Q: Which surface of the target, the bacterial DNA-bending protein integration host factor, does this minibinder cover?

A: Its two helices lie across a largely hydrophobic face formed by the target's helices and sheet, and one of its strands pairs with the edge of that sheet. All structures and binding effects here are predictions, not experimental findings.

Q: The target's sequence is: MKKQDLINTVHENANIELSRKITGEIIDTTFNEITGLLKDGKFTYPGFGTFNIRARAERQGVNPSTKQKITIPASNTVGFKVATGWKRTLTEKL

The 94-residue binder starts as: SEREKLRILGELIKREFFKFLKELKKDFGFDFKVKVRIIIGSGSDDDPDDDDDADLYFEFEFIPTGGDDNTEEQIAIIIRAMLLAMRKVENDLQ

Computed backbone of the complex, before any changes:
């Protein structure tokens, strides 16, 4: 799939008001940063925040109704911390 | 309050995130579900004296749907949807 086809598809199907240029910049940057995230488990998108990949290990829990121990399966999570500057700027406009 | 503004901001982003996520999943033929949690905290691991500048954090948890899912592609879609959502909210608030 060509980059331009992806940009057009996202722009049209998502019914967003963002310019095609901005949409293209996000698609370009996220494609390149995905490799970094998968290698390092963490990457920062400047001005927006930091993504982290967390593998949550299998762990023990307790059913509160029966008091029985249960096994909670391993899972993957993605975390994202919003950049302080972005957050601050946007909350001022609210 | 600042925490109330952060909750509003987080909910705006989450709303746009799911709009973009739906379109990206449809366009690329993926069928996965994700649970999103908005976390507003003082950064308990960072600076305890920074109570006025709470962090805005998102946690994405993949829900297994069976089949051979490619977590790289799922993570890429999550990242793209999140960054597009933040751009959309940024644009909406000017």
């Amino acid at each position: 799939m060509k980059k331009q086809d992806l940009i057009n598809t996202v722009h049209e199907n998502a019914n967003i008001e963002l310019s095609r240029k901005i949409t293209g910049e996000i698609i370009d940057t996220t494609f390149n940063e995905i490799t970094g995230l998968l290698k390092d488990g963490k990457f920062t998108y400047p001005g927006f925040g930091t993504f982290n990949i967390r593998a949550r290990a299998e762990r023990q829990g307790v059913n509160p109704s029966t008091k029985q121990k249960i096994t909670i399966p391993a899972s993957n999570t993605v975390g994202f911390k919003v950049a302080t500057g972005w957050k601050r700027t946007l909350t001022e406009k609210l | 309050s600042e925490r109330e503004k952060l909750r509003i901001l987080g909910e705006l982003i989450k709303r746009e995130f799911f709009k973009f996520l739906k379109e990206l999943k449809k366009d690329f033929g993926f069928d996965f579900k994700v649970k999103v949690r908005i976390i507003i905290g003082s950064g308990s691991d960072d600076d305890p004296d920074d109570d006025d500048d709470a962090d805005l954090y998102f946690e994405f948890e993949f829900i297994p749907t069976g089949g051979d899912d490619n977590t790289e592609e799922q993570i890429a879609i999550i990242i793209r949807a999140m960054l597009l959502a933040m751009r959309k909210v940024e644009n909406d608030l000017q």

True or false: relative to this starting design, I79V+R80M+K88L would favor binding.

A: True, as predicted, and all three substitutions in the binder's second helix are carried forward. Arg80 hydrogen-bonds to target Thr30, whereas Met80 lies against target Ile27, Thr30 and Phe31, a mostly nonpolar patch that plausibly suits it better. The smaller Val79 keeps target Thr30 and Phe51 but loses Leu37 and Phe43. Leu88, like the lysine before it, only grazes the target. No single substitution can take the credit.

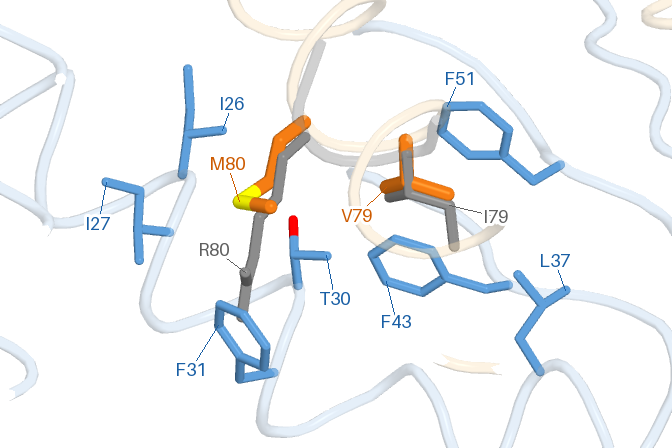
R80M and I79V, with old side chains gray and new ones orange, among target residues in blue, including Ile27, Thr30, Phe31 and Phe51. In every panel, a dashed line is a polar contact in that particular model; the description keeps to bonds found in a majority of the models.

Q: How should N91R be ranked against the best design so far?

A: Level with it in predicted binding, so Asn91 stays. The asparagine only brushes target Glu17 and Leu18. Arginine rests on Glu17 and hydrogen-bonds to its backbone, but that brings no evident benefit.

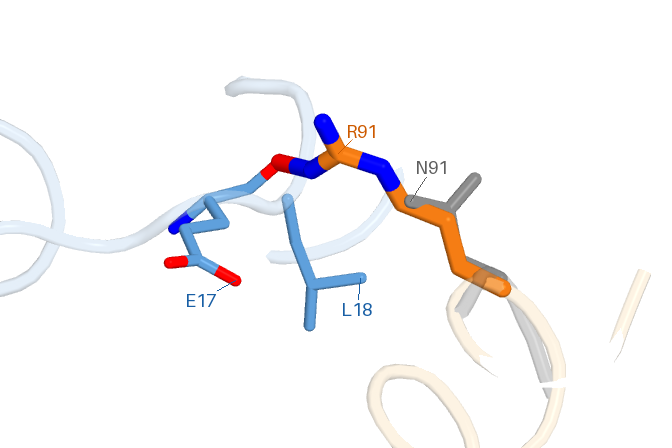
N91R beside target Glu17 and Leu18.

Q: Is the F58L variant a stronger or weaker binder?

A: Neither: it is predicted to be about on par, and is not kept. Leucine gives up the ring's packing against target Phe80 and Val82 but preserves the backbone hydrogen bond to Phe80, which may matter more at this strand position.

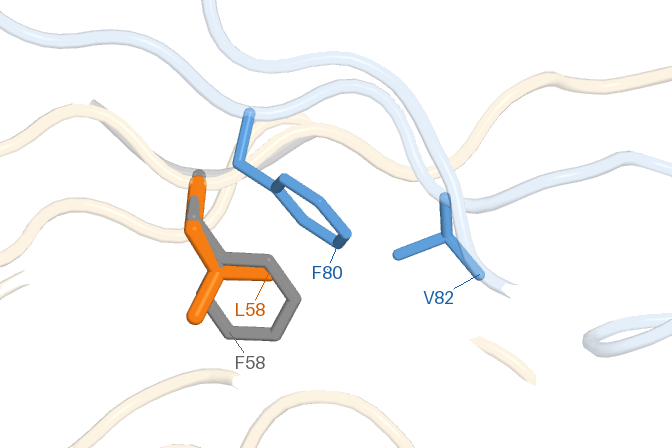
F58L beside target Phe80 and Val82.

Q: How would you characterise the effect of L93R?

A: Unfavorable: predicted binding suffers, and Leu93 stays. At the end of the binder's second helix, it touches target Leu90, Lys93 and Leu94, while arginine holds only Leu90. A positive charge probably fits poorly between leucines and beside a lysine.

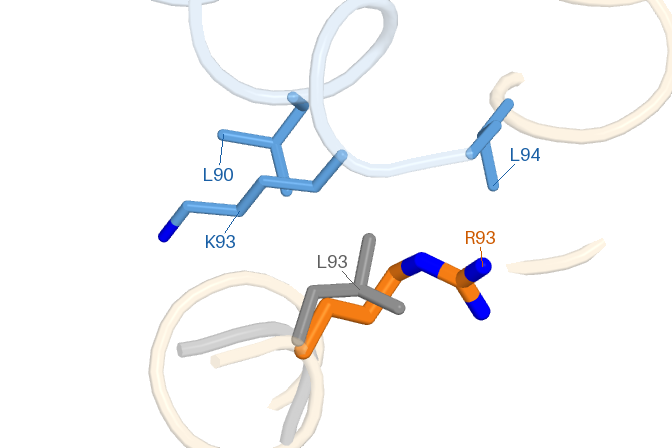
L93R with target Leu90, Lys93 and Leu94.

Q: True or false: F62H+N70D+Q94A would favor binding.

A: False; modelled binding is about the same, and none is kept. Binder His62 gains packing and a backbone hydrogen bond with target Asn76, which phenylalanine only skims. Meanwhile binder Asp70 loses the asparagine's contacts with target Ser75 and Asn76, and binder position 94 stays marginal. Gain and loss may cancel.

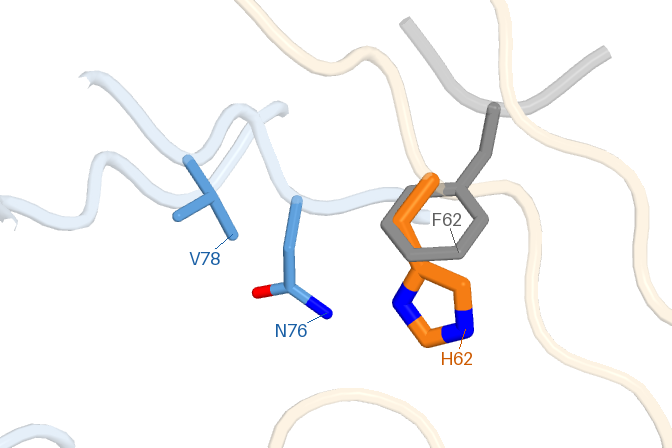
F62H near target Asn76 and Val78.

Q: Where does I63T rank against the best design so far?

A: Above it in predicted binding, so Thr63 is carried forward. Neither side chain at this loop position has a lasting target contact. Elsewhere, binder Phe62 gains a backbone hydrogen bond to target Asn76, binder Asp55 a salt bridge to target Lys87, and binder Phe20 contact with target Val10, though some other packing is lost. The benefit appears indirect.

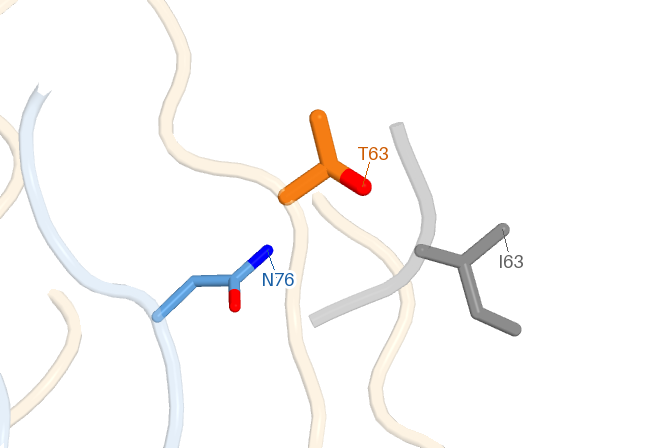
I63T near target Asn76, with the old binder laid onto the new pose.

Q: Does F28L+D68G+R87A make a stronger or weaker binder?

A: Neither, by prediction, so the set is dropped. Binder Leu28 keeps target Leu6 but loses Phe31, and binder position 68 stays out of contact. Binder Ala87 retains target Leu18 and Phe48 but not the arginine's reach to Ile22 and Ile26. Binder Glu90 also loses its hydrogen bond to target Trp86. New packing by binder Leu24, Leu83 and Met86 may compensate.

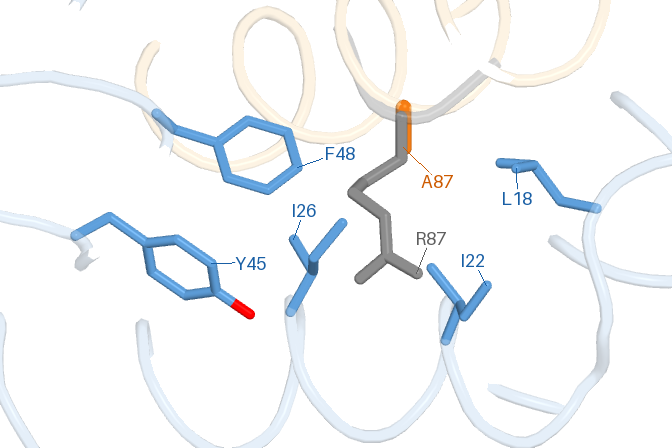
R87A with target Leu18, Ile22, Ile26, Tyr45 and Phe48.

Q: What is the effect of L88Q on binding?

A: It is predicted to be unfavorable, so Leu88 remains. In the best design so far, this leucine sits against target Asn15 and Leu18, while glutamine makes only glancing contact with that loop. This suggests that a nonpolar side chain holds the loop better.

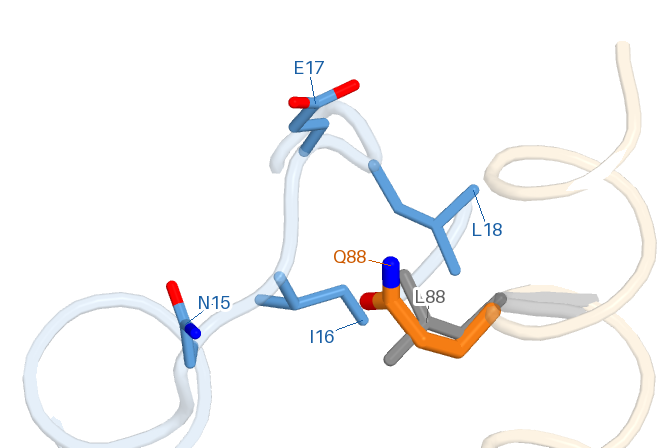
L88Q beside target Asn15, Ile16, Glu17 and Leu18.

Q: True or false: L93F would favor binding.

A: False; binding is expected to be essentially unaffected, and leucine is retained. Phenylalanine meets the same target residues, Leu90, Lys93 and Leu94. Together with the arginine trial, this suggests that hydrophobicity counts for more here than exact shape.

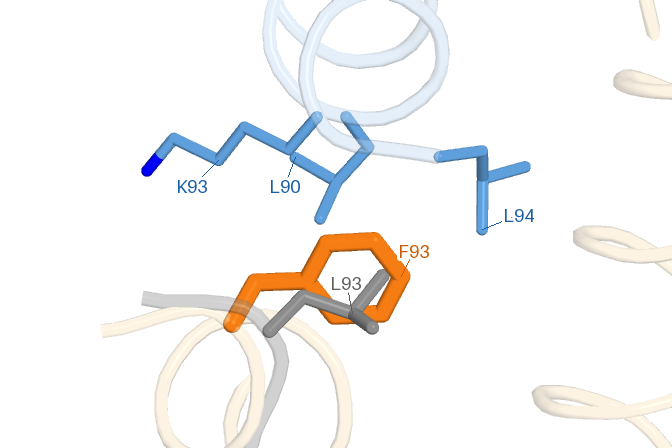
L93F with target Leu90, Lys93 and Leu94.

Q: How does F20G rank against the best design so far?

A: Below it in computed binding, so Phe20 stays. From the binder's first helix, the ring covers target Val10, Ala14 and Asn15, and glycine keeps none of those contacts. Lost packing is the likely cost, and glycine may also loosen the helix.

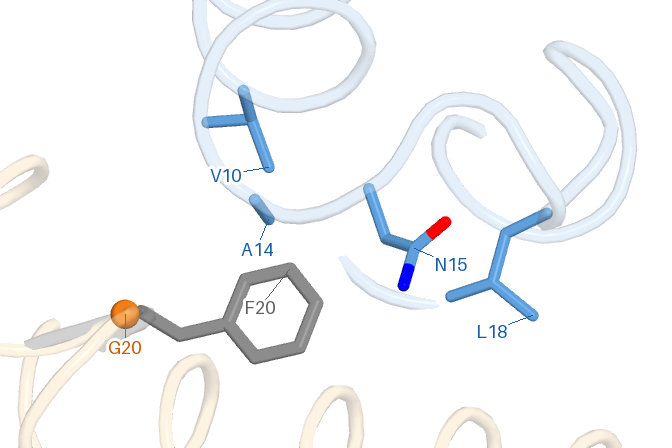
F20G facing target Val10, Ala14, Asn15 and Leu18.

Q: Is the D68T variant stronger or weaker?

A: Stronger, according to the prediction, and Thr68 is carried forward. Neither aspartate nor threonine in this binder loop touches the target consistently. Binder Met86 regains contact with target Val82, but the contacts do not really explain the gain.

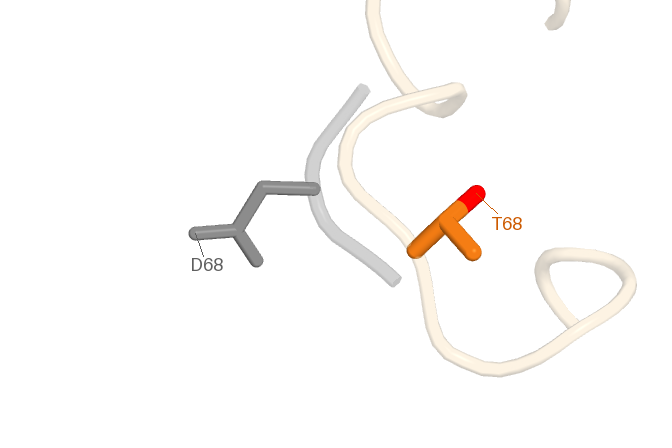
D68T, with the old binder laid onto the new pose and no target residue close enough to draw.

Q: Characterise the effect of F60L.

A: Unfavorable: modelled binding suffers, so Phe60 stays. Both residues pack against target Val78 and pair with its backbone. The neighboring binder Glu61 loses a hydrogen bond to target Ser75, but the contacts give no clear reason to prefer the ring.

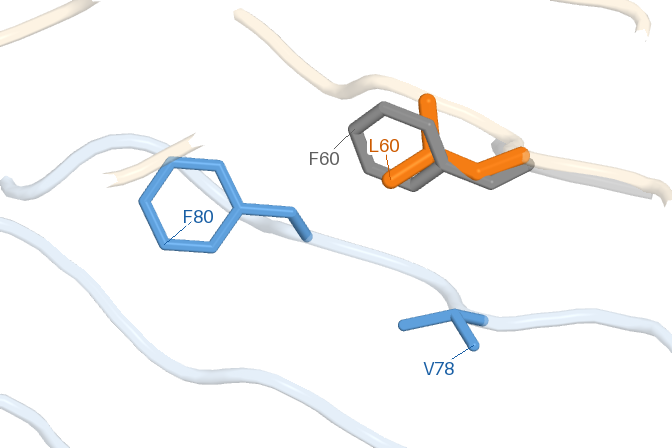
F60L beside target Val78 and Phe80.

Q: True or false: D46N would favor binding.

A: False; predicted binding hardly moves, and the substitution is not kept. This binder loop position makes no stable target contact with or without its charge.

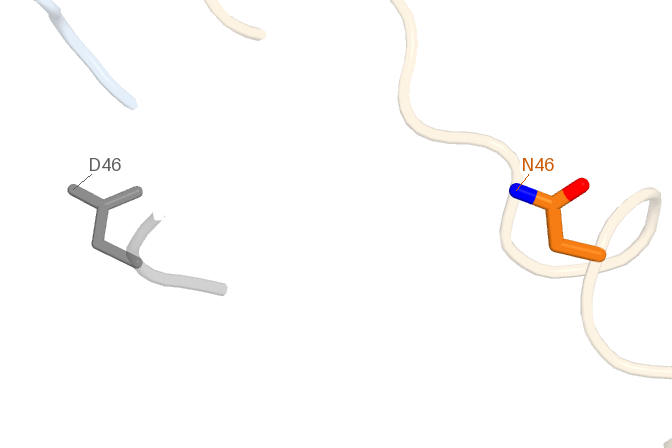
D46N, with the old binder overlaid on the new pose and no target residue within drawing range.

Q: How should E90I be ranked?

A: Far below the best design so far in predicted binding, so Glu90 stays in the second helix. Both side chains touch target Phe48 and Trp86, but only glutamate hydrogen-bonds to the tryptophan. Binder Phe20 and Glu23 also lose some packing. The missing bond may contribute, but is unlikely to be the whole reason, since it also disappears with F28L+D68G+R87A at no net cost.

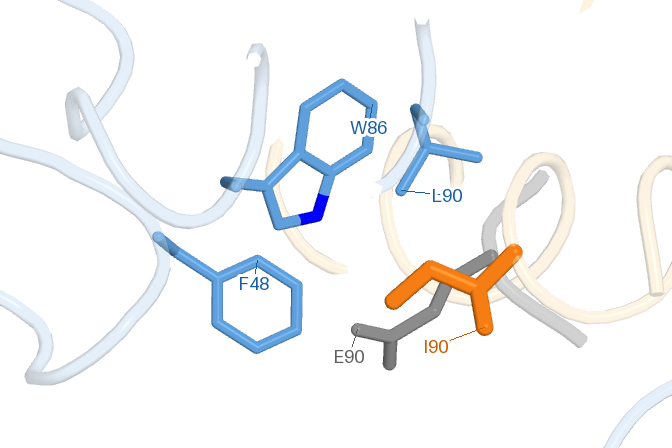
E90I with target Phe48, Trp86 and Leu90.

Q: Does D45R strengthen or weaken binding?

A: Neither; it is computed to be about on par, and is left out. This binder loop residue stays clear of the target with either charge. Binder Glu61 again loses its bond to target Ser75, so that loss alone probably does not explain F60L.

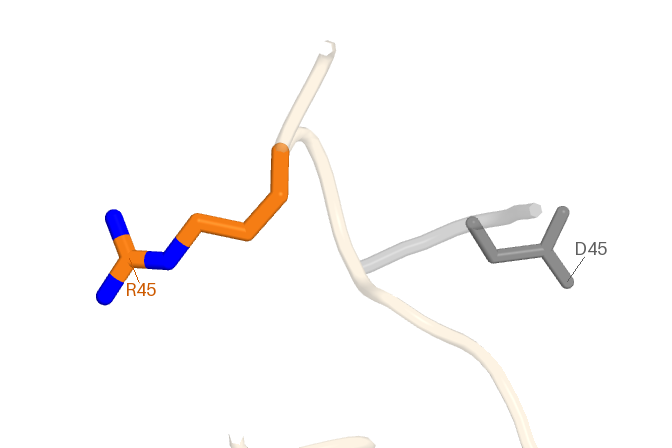
D45R, with the old binder laid onto the new pose and no target residue near enough to show.

Q: What does F20L do to binding?

A: Predicted binding suffers greatly, and Phe20 is retained. Leucine touches target Ile16 instead of Val10, Ala14 and Asn15. Binder Glu23 loses its hydrogen bond to target Asn13, which bonds to binder Asp27 instead. Since leucine fares worse than glycine, size alone cannot account for this; the first helix may settle differently without the ring.

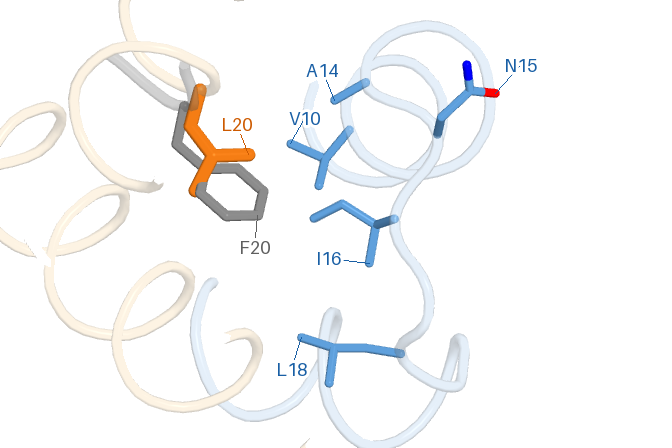
F20L among target Val10, Ala14, Asn15, Ile16 and Leu18.

Q: True or false: E23K would favor binding.

A: False; it is predicted to disfavor binding, so Glu23 stays. The glutamate lies along target Val10, Asn13 and Ala14 and hydrogen-bonds to Asn13. Lysine keeps only the packing with Asn13, and binder Phe20 and Asp27 lose contacts too. A hydrogen-bond acceptor here may help seat the first helix.

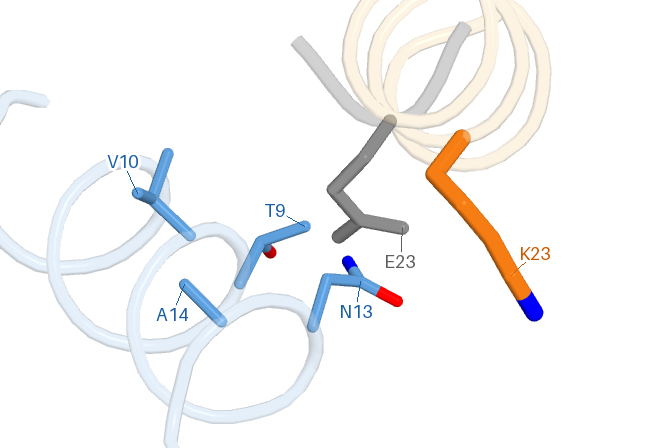
E23K facing target Thr9, Val10, Asn13 and Ala14.

Q: Where does E2V rank against the best design so far?

A: Level with it in modelled binding, and it is not adopted. At the start of the binder's first helix, glutamate scarcely reaches target Thr91 and valine makes no lasting contact, so there seems little to gain or lose.

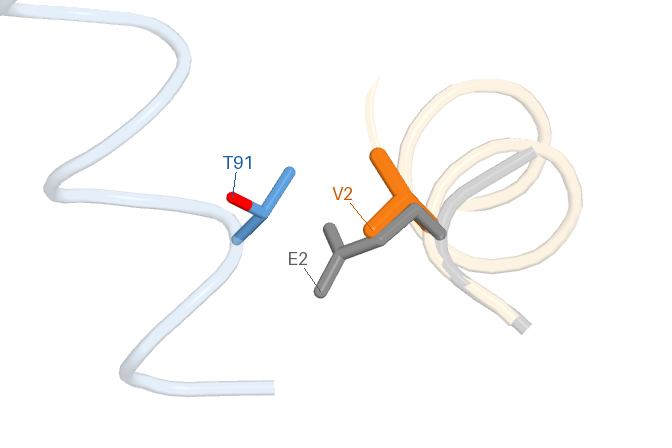
E2V near target Thr91.

Q: Which design comes out best overall?

A: The one carrying I63T+D68T+I79V+R80M+K88L. Its predicted binding is far better than the starting design's, and its interface is modelled with confidence.

Its sequence is: SEREKLRILGELIKREFFKFLKELKKDFGFDFKVKVRIIIGSGSDDDPDDDDDADLYFEFEFTPTGGTDNTEEQIAIIVMAMLLAMRLVENDLQ

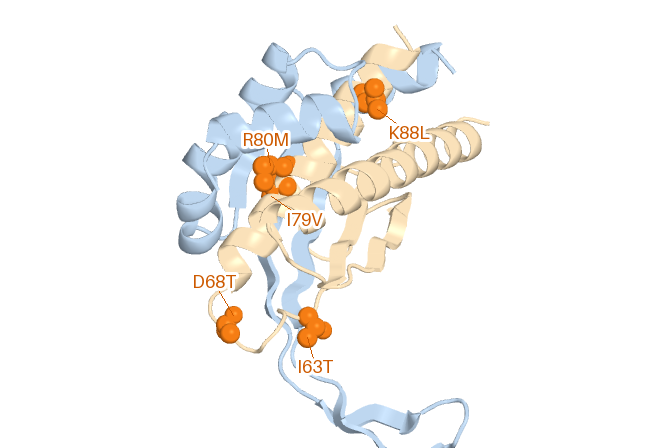
The final complex, with the target pale blue, the binder pale orange and side chains that differ from the start as orange spheres.

Q: What does this target want from a binder?

A: The predictions favor a hydrophobic face on the binder's second helix. There Val79, Met80, Met82, Leu83 and Met86 cover a surface that includes target Phe31, Phe48, Phe51 and Phe80, though none is tested singly. Further along the binder, they favor leucine over glutamine at 88, leucine or phenylalanine over arginine at 93, and, by a wide margin, glutamate over isoleucine at 90, beside target Trp86.

On the binder's first helix, they favor the aromatic Phe20 against target Val10 and Ala14, with binder Glu23 bonding to target Asn13. The binder's strand pairs by its backbone with target Asn76, Val78, Phe80 and Val82; it tolerates leucine at 58 but does better with phenylalanine at 60. Threonines at binder loop positions 63 and 68 are also favored, despite making no steady contact.

The predictions argue against putting polar or charged side chains at binder positions 88 and 93, removing the rings at 20 and 60, or trading away the glutamates at 23 and 90. Changing the charge at binder positions 2, 45 and 46, off the main interface, makes little predicted difference.